The target is the type III secretion system (T3SS) SseB-like protein from Blastococcus xanthinilyticus.

Target sequence: MSGMTTPLDAAPIRSAADLADRWRSLLHPLAFAGRSLWLTWIGRDGRRLPVVVPVDDLPRTPDPVLLVRLCDVHAGVLHGQLGGAGHLALALCRPGPAEVTGDDDAWTEALRSVLDGDAWSLHLAAAGRVLPVVDGRW

Starting binder: MSEILKEVAKILPDTPDEFPNKELLDSFEKNGYVLLESDPENGIYVYEKDGIKLRVEVLEDNESLIIRELKN

Modelled complex:
Amino acid sequence: MSGMTTPLDAAPIRSAADLADRWRSLLHPLAFAGRSLWLTWIGRDGRRLPVVVPVDDLPRTPDPVLLVRLCDVHAGVLHGQLGGAGHLALALCRPGPAEVTGDDDAWTEALRSVLDGDAWSLHLAAAGRVLPVVDGRW
Amino acid sequence: MSEILKEVAKILPDTPDEFPNKELLDSFEKNGYVLLESDPENGIYVYEKDGIKLRVEVLEDNESLIIRELKN
Repeated sequence: MSGMTTPLDAAPIRSAADLADRWRSLLHPLAFAGRSLWLTWIGRDGRRLPVVVPVDDLPRTPDPVLLVRLCDVHAGVLHGQLGGAGHLALALCRPGPAEVTGDDDAWTEALRSVLDGDAWSLHLAAAGRVLPVVDGRW
Repeated sequence: MSEILKEVAKILPDTPDEFPNKELLDSFEKNGYVLLESDPENGIYVYEKDGIKLRVEVLEDNESLIIRELKN
């Protein structure tokens, strides 16, 4: 169908590597003064929702209130905008080394506990690099 | 606290299109946000409702809005 095109920027996102590339572009220069959690959503067909939501001033250890609200917003977007099927992409951004620390593990396990059964992923962004931490279902 | 997480699903259109920027920006006003600052050359807008300030950055490739809560 030569007369029908999608924008080049709408190319499907289907892997952790695809997401890492997008996080690198969004989070450039990958240097952070504080801890934040970034949220974006990808539909079942790999089409990205055109919104990116940073949650700044993230505490070092998991905040149960934030985790409940994250689940609520994800459920709202999943059912309201994504037709009941989609992927929650997360990036944890912080100062410090580009390697997983104990605090990162605590956040990862807390997110895993509230997102069990969902399609989701987590990348760590620190010190100029983006690393996959949770390679979730697609 | 993460007031942005409470507001996001309310602001998003039910079926956001591939090129959503105008529809998403219009949605802030439809949801009672008042435009405080506008820098269309850089794609930066600040909206406020009930003491909640949201900074909206329109990415130059027109693919996404970054929506962030501003704290005073």

All structures and binding changes described here are computed predictions, not lab measurements.

Q: Round 1 makes F19M/R68I in the starting binder, our first reference. F19 has no steady contact, while R68, on strand 4, rests against target P54 and forms a salt bridge with target D56. What happens?

A: Predicted affinity falls, so the reference stays. M19 reaches target P50 and I68 still meets target P54, but the salt bridge is gone, as is binder I66's contact with target W38. Losing the positive partner for an aspartate is a plausible cause.

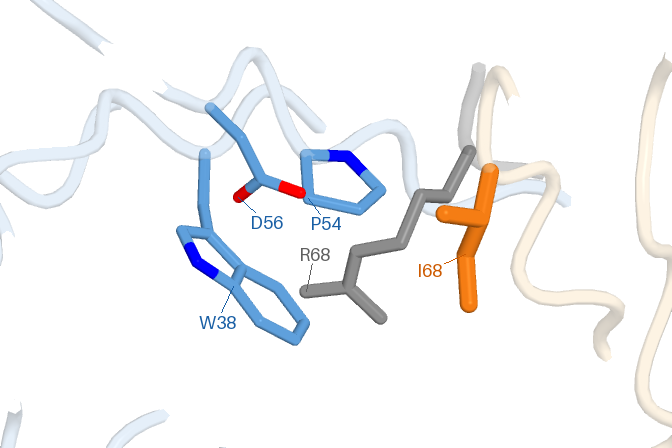
R68I beside target W38, P54 and D56, with the old side chain gray, the new one orange and target residues blue. Dashes in these pictures mark polar contacts in a single prediction; some don't hold up in repeat predictions, and the text doesn't count them.

Q: Round 2 tries M1L/I66V/K71R. Binder M1 touches target V65 and R69, I66 lies against target W38 and P54, and K71 pairs with target D57. Do these swaps matter?

A: They are predicted to be harmless, but are not kept. Each new residue retains the old partners, and L1 adds target L66. Preserving hydrophobic character and charge probably explains the tie.

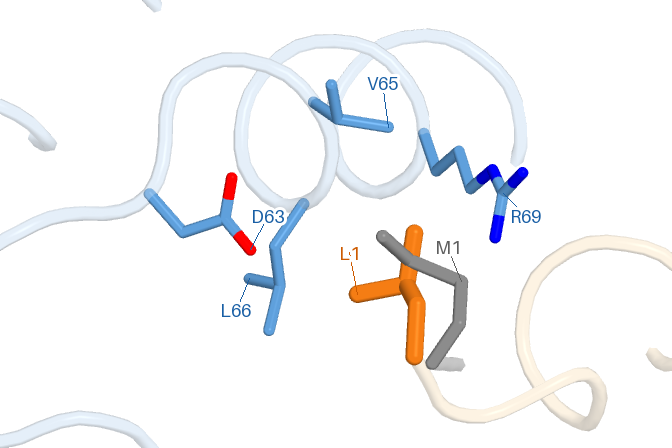
M1L near target V65, L66 and R69.

Q: In binder helix 1, V8 sits against target V53 and V73, and the P13 backbone hydrogen-bonds to target Q81. What does V8Y/P13Y do in round 3?

A: The modelled interaction gets weaker, and both mutations are dropped. Y8 adds target W41 and V51, but Y13 has no steady partner and binder I4 leaves target V53. The lost hydrogen bond, or crowding by a large ring, may outweigh the extra packing.

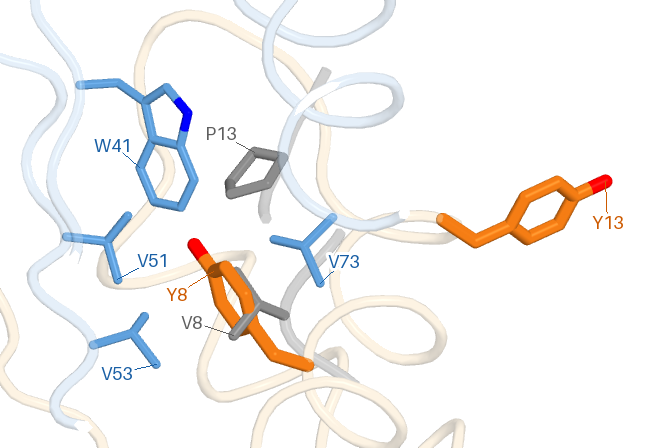
V8Y/P13Y with target W41, V51, V53 and V73.

Q: Round 4 changes binder loops with E18N/P20D/S64T. E18 forms a salt bridge with target R47, P20 has no steady contact, and S64 leans on target P50. How does it fare?

A: Predicted affinity rises, making this the reference. N18 hydrogen-bonds to target R47, D20 stays unengaged, and T64 hydrogen-bonds to target R22 while touching target V52. Threonine's hydroxyl and methyl groups could suit this partly polar, partly hydrophobic spot, though no single mutation can be credited.

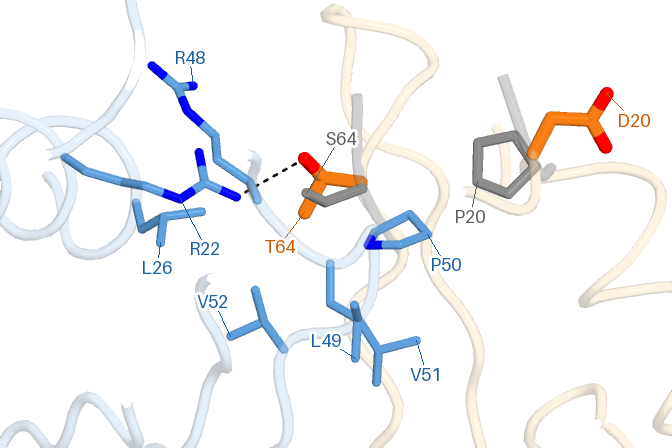
S64T/P20D with target R22, P50 and V52.

Q: Binder L12 nestles against target V51 and Q81, and F19 now lies on target L49 and P50. N21 and D61 graze target P50 and R22, respectively. What comes of L12K/F19L/N21Q/D61N in round 5?

A: Predicted affinity falls sharply, and the set is discarded. K12 only brushes target Q81, L19 keeps just target P50, and Q21 and N61 have no steady partners. Binder L5 also loses target L39. A likely problem is thinner hydrophobic packing, with a charged lysine poorly suited to covering valine.

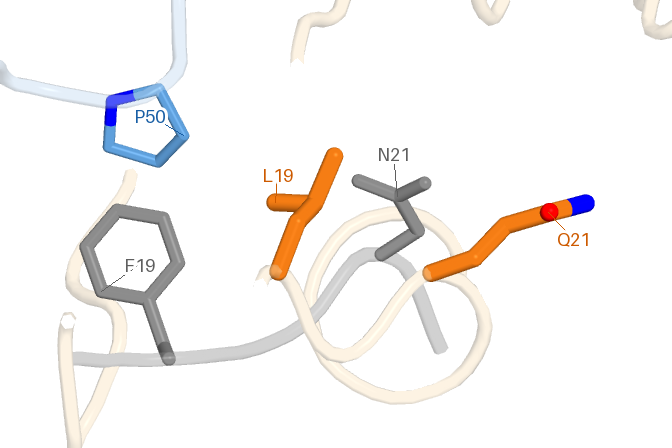
F19L/N21Q near target P50, with the old binder laid onto the new pose.

Q: Round 6 tests I4K/L12K/D61P/L65A. Binder I4 touches target V53, L12 meets target V51 and Q81, D61 skims target R22, and L65 shares backbone hydrogen bonds with target P50 and V52. What is the result?

A: The modelled interaction gets much weaker, and the reference stands. The binder cannot be placed reliably, so its new contacts are unknown. Putting lysines against hydrophobic surface is one possible explanation.

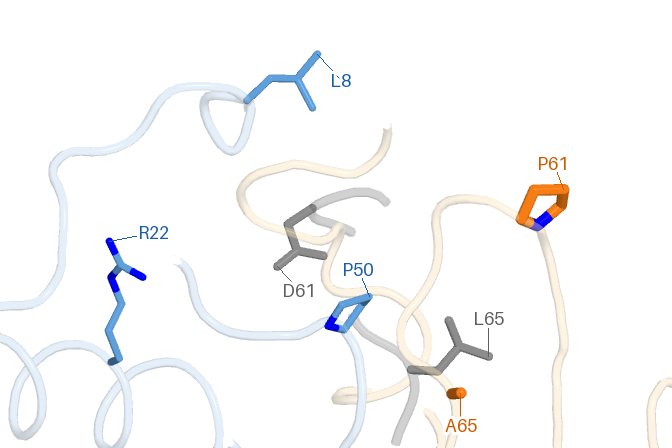
L65A/D61P with target L8, R22 and P50.

Q: Binder K6 lies against the similarly charged target R69, A9 grazes target V73, and T64 engages target R22 and V52. How does K6E/A9I/T64I do in round 7?

A: Predicted affinity holds level, and nothing is carried forward. E6 forms a salt bridge with target R69, and I9 settles onto target V73. I64 touches target P50 but loses threonine's hydrogen bond, and binder N18 loses its bond to target R47. Gains and losses may cancel.

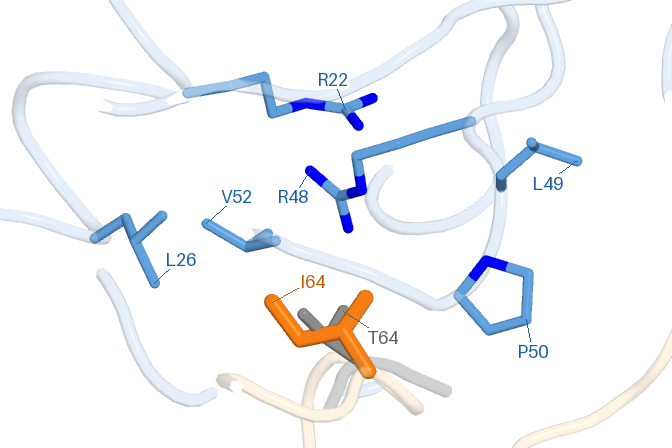
T64I beside target R22, P50 and V52.

Q: Round 8 makes L5V/R68E. Binder L5 sits among target L39, V55, R69 and L70, while R68 pairs with target D56. Which way does it go?

A: The pair is predicted to be harmful and is dropped. The binder shifts, with V5 touching target V53 and V73 instead, and E68 placing its negative charge near target D56. Charge repulsion and valine's shorter reach could both contribute.

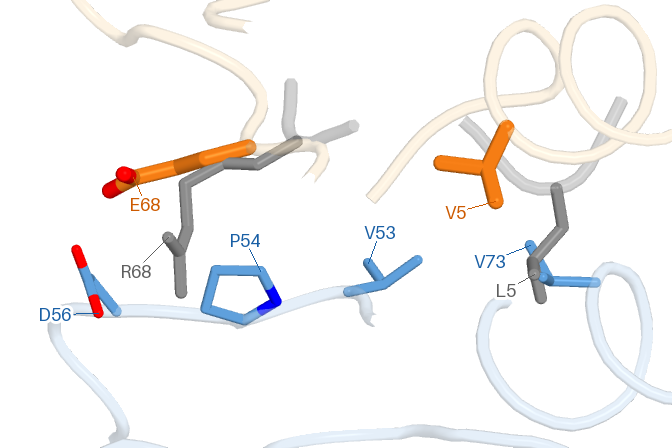
L5V/R68E with target V53, P54, D56 and V73, the old binder overlaid on the new pose.

Q: Binder T64 contacts target R22 and V52, and neighboring L65 bonds to the backbone of target P50 and V52. What about T64S/L65M in round 9?

A: The modelled interaction is about as strong as before, so the reference remains. S64 still hydrogen-bonds to target R22, although binder N18's bond to target R47 disappears. M65 keeps the backbone pairing, probably because those bonds do not directly use the side chain.

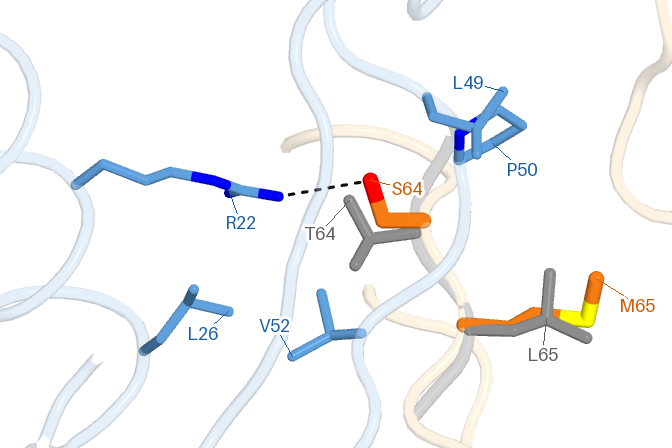
T64S/L65M near target R22, P50 and V52.

Q: Round 10 brings I4F/E63T. Binder I4 rests on target V53, and loop residue E63 now touches target L8. Does the prediction move?

A: Hardly: the mutations are predicted to be harmless and are not retained. F4 stays on target V53, T63 brushes target P7 and P50, and binder L5 loses target L39. The ring seems to be accommodated without finding a new partner.

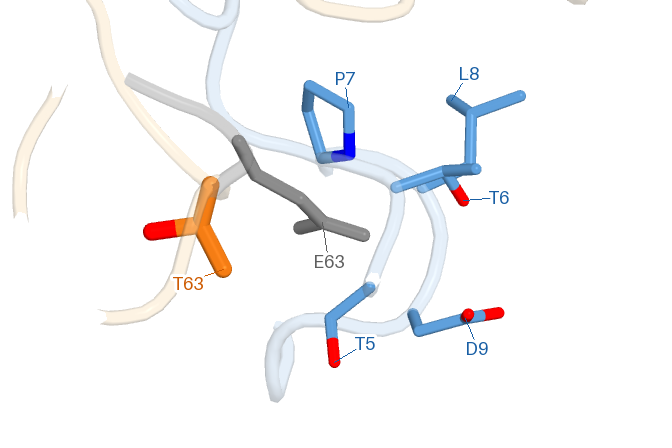
E63T beside target P7, L8 and D9.

Q: Round 11 applies L5F/P13L to helix 1. Binder L5 contacts target L39, V55, R69 and L70, and P13's backbone bonds to target Q81. What follows?

A: Predicted affinity falls, leaving the reference in place. F5 keeps leucine's partners and adds target L66 and V73, but binder M1 comes off target V65 and R69. L13 only grazes target G80, while binder T15 takes over the bond to target Q81. The contacts give no clear explanation; the ring may crowd its site, or proline may help shape the helix end.

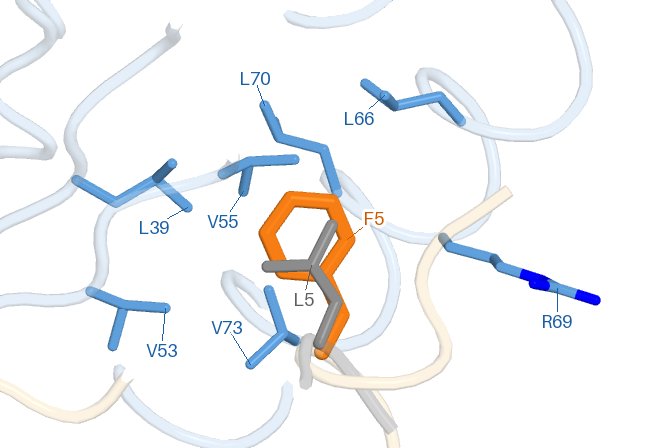
L5F among target L39, V55, L66, R69, L70 and V73.

Q: Binder L59 skims target L26, E63 touches target L8, and K71 forms a salt bridge with target D57. What does L59R/E63F/K71L do in round 12?

A: Predicted affinity is essentially unchanged, and the set is left behind. The new side chains make only glancing contacts: R59 with target S25 and L26, F63 with target D9 and P50, and L71 with target D57. That salt bridge looks dispensable, perhaps because water competes for loop charges.

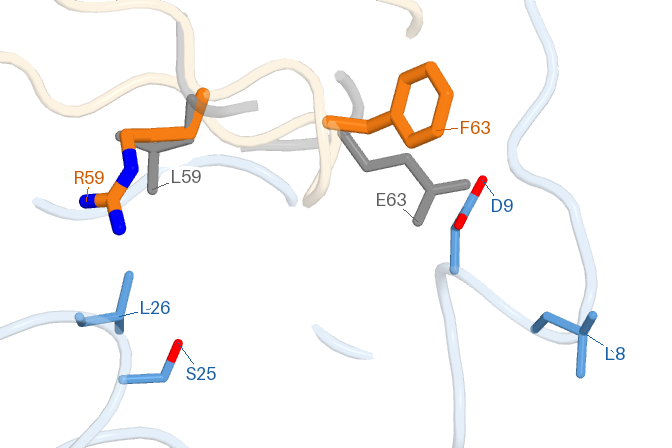
E63F/L59R with target L8, D9, S25 and L26.

Q: Round 13 tries M1S/N21M. Binder M1 lies across target V65, L66 and R69, and N21, in helix 2, brushes target P50. How does this turn out?

A: The modelled interaction gets stronger, and both mutations join the reference. S1 sits lightly by target V55 and D56, while M21 has no steady contact. Binder S2 now meets target L66 and hydrogen-bonds to target R69, and L5 adds target V73. A smaller first residue may let its neighbors settle in, though its effect is not isolated.

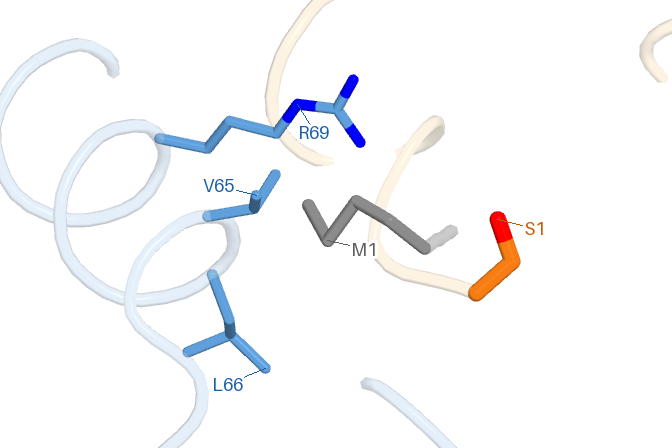
M1S near target V65, L66 and R69.

Q: Round 14 makes I4V/T15V/M21V/D50N. Binder I4 touches target V53, and the others have no steady target partners. What is the effect?

A: The set is predicted to be helpful and becomes the reference. V4 spans target V53 and V55, V15's backbone bonds to target Q81, V21 grazes target P50, and N50 stays unengaged. Binder S1 gains a backbone bond with target D56, although L12 loses target V51. Anchoring near both ends of helix 1 may explain the shared gain.

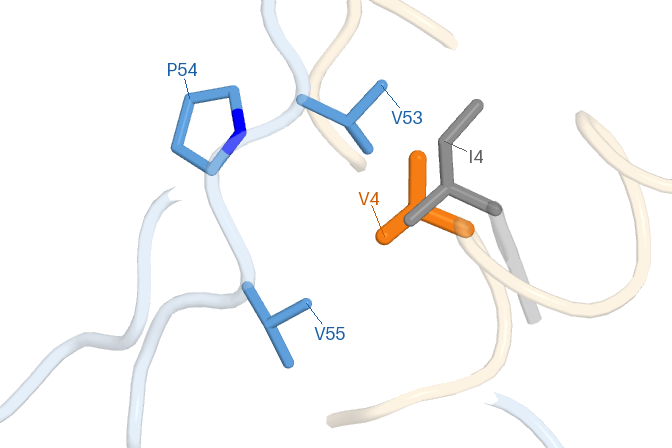
I4V against target V53, P54 and V55.

Q: Round 15 tests N18Q/D20S/L24M/E63L. Binder L24 rests on target V51. The others make light contact: N18 with target R47 and Q81, D20 with target P50, and E63 with target A10, R48 and P50. What happens?

A: Predicted affinity falls, so the mutations are set aside. M24 keeps target V51 and L63 meets target A10, but Q18 and S20 have no steady partners. Binder L12 gains packing, yet both it and V15 lose their backbone bonds to target Q81. A rearranged loop after helix 1 may be responsible.

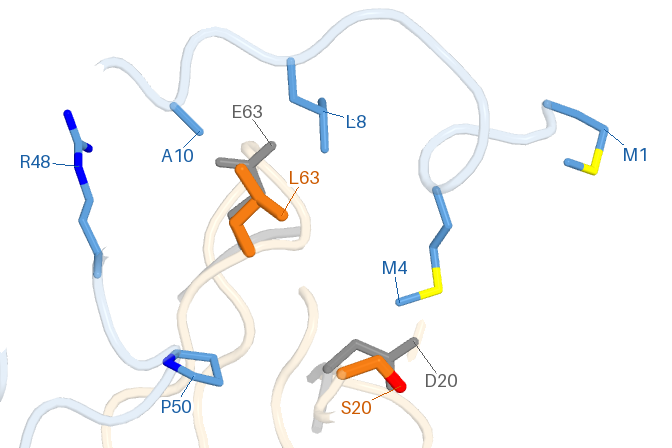
E63L/D20S with target A10, R48 and P50.

Q: Round 16 makes L5K/L65I/I67V/R68M. Binder L5 sits among target L39, V55, R69 and L70, L65 and I67 pair with the target backbone around V52, and R68 bridges to target D56. How does it fare?

A: The modelled interaction gets far weaker, and the reference holds. The binder shifts, K5 has no steady contact, and M68 keeps target P54 without the salt bridge. Binder S1, S2 and E3 also lose interactions. I65 and V67 preserve the backbone pairing, so suspicion falls on the charge added at position 5 and the one removed at 68.

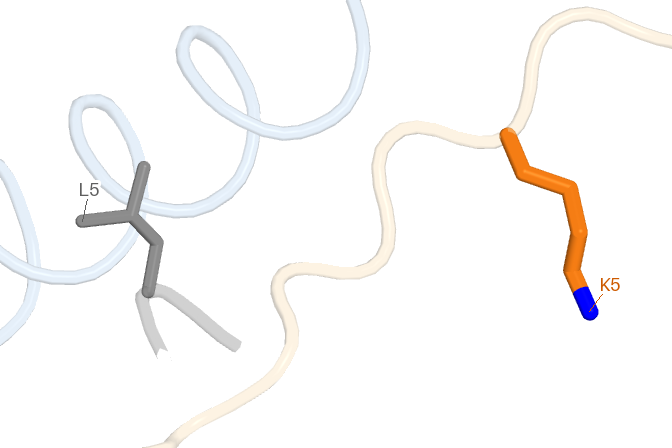
L5K, with the old binder laid onto the new pose.

The best design comes from round 14. It carries M1S/I4V/T15V/E18N/P20D/N21V/D50N/S64T, and its predicted affinity is far above that of the starting binder.

Final binder: SSEVLKEVAKILPDVPDNFDVKELLDSFEKNGYVLLESDPENGIYVYEKNGIKLRVEVLEDNETLIIRELKN

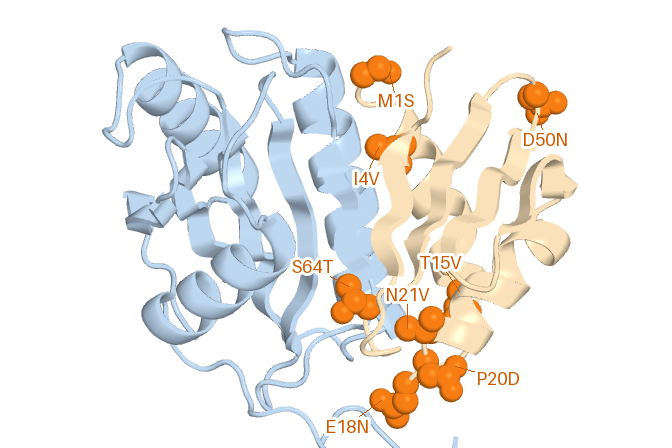
The final complex, with the target pale blue, the binder pale orange and side chains that differ from the start as orange spheres.

The predictions favor a binder helix with a compact hydrophobic face: V4, L5, V8 and A9 against target L39, V53, V55, L70 and V73. Leucine looks best at position 5, where valine, phenylalanine and lysine each appear in designs with lower predicted affinity. Around that helix, the favored arrangement has a small S1 bonding to the backbone of target D56, the L12 and V15 backbones bonding to target Q81, and an aromatic F19 covering target L49 and P50.

They also favor a binder strand whose hydrophobic L65 and I67 pair with the target backbone at P50 and V52, followed by a positive R68 facing target D56. Binder positions 64 and 71 seem more forgiving.

Because the mutations come in groups, individual assignments remain inferences. With that caution, the predictions argue against lysine on the helix's hydrophobic face, particularly at 5 and 12, and against tyrosine at 8, replacing P13 or F19, and removing or reversing the charge at 68.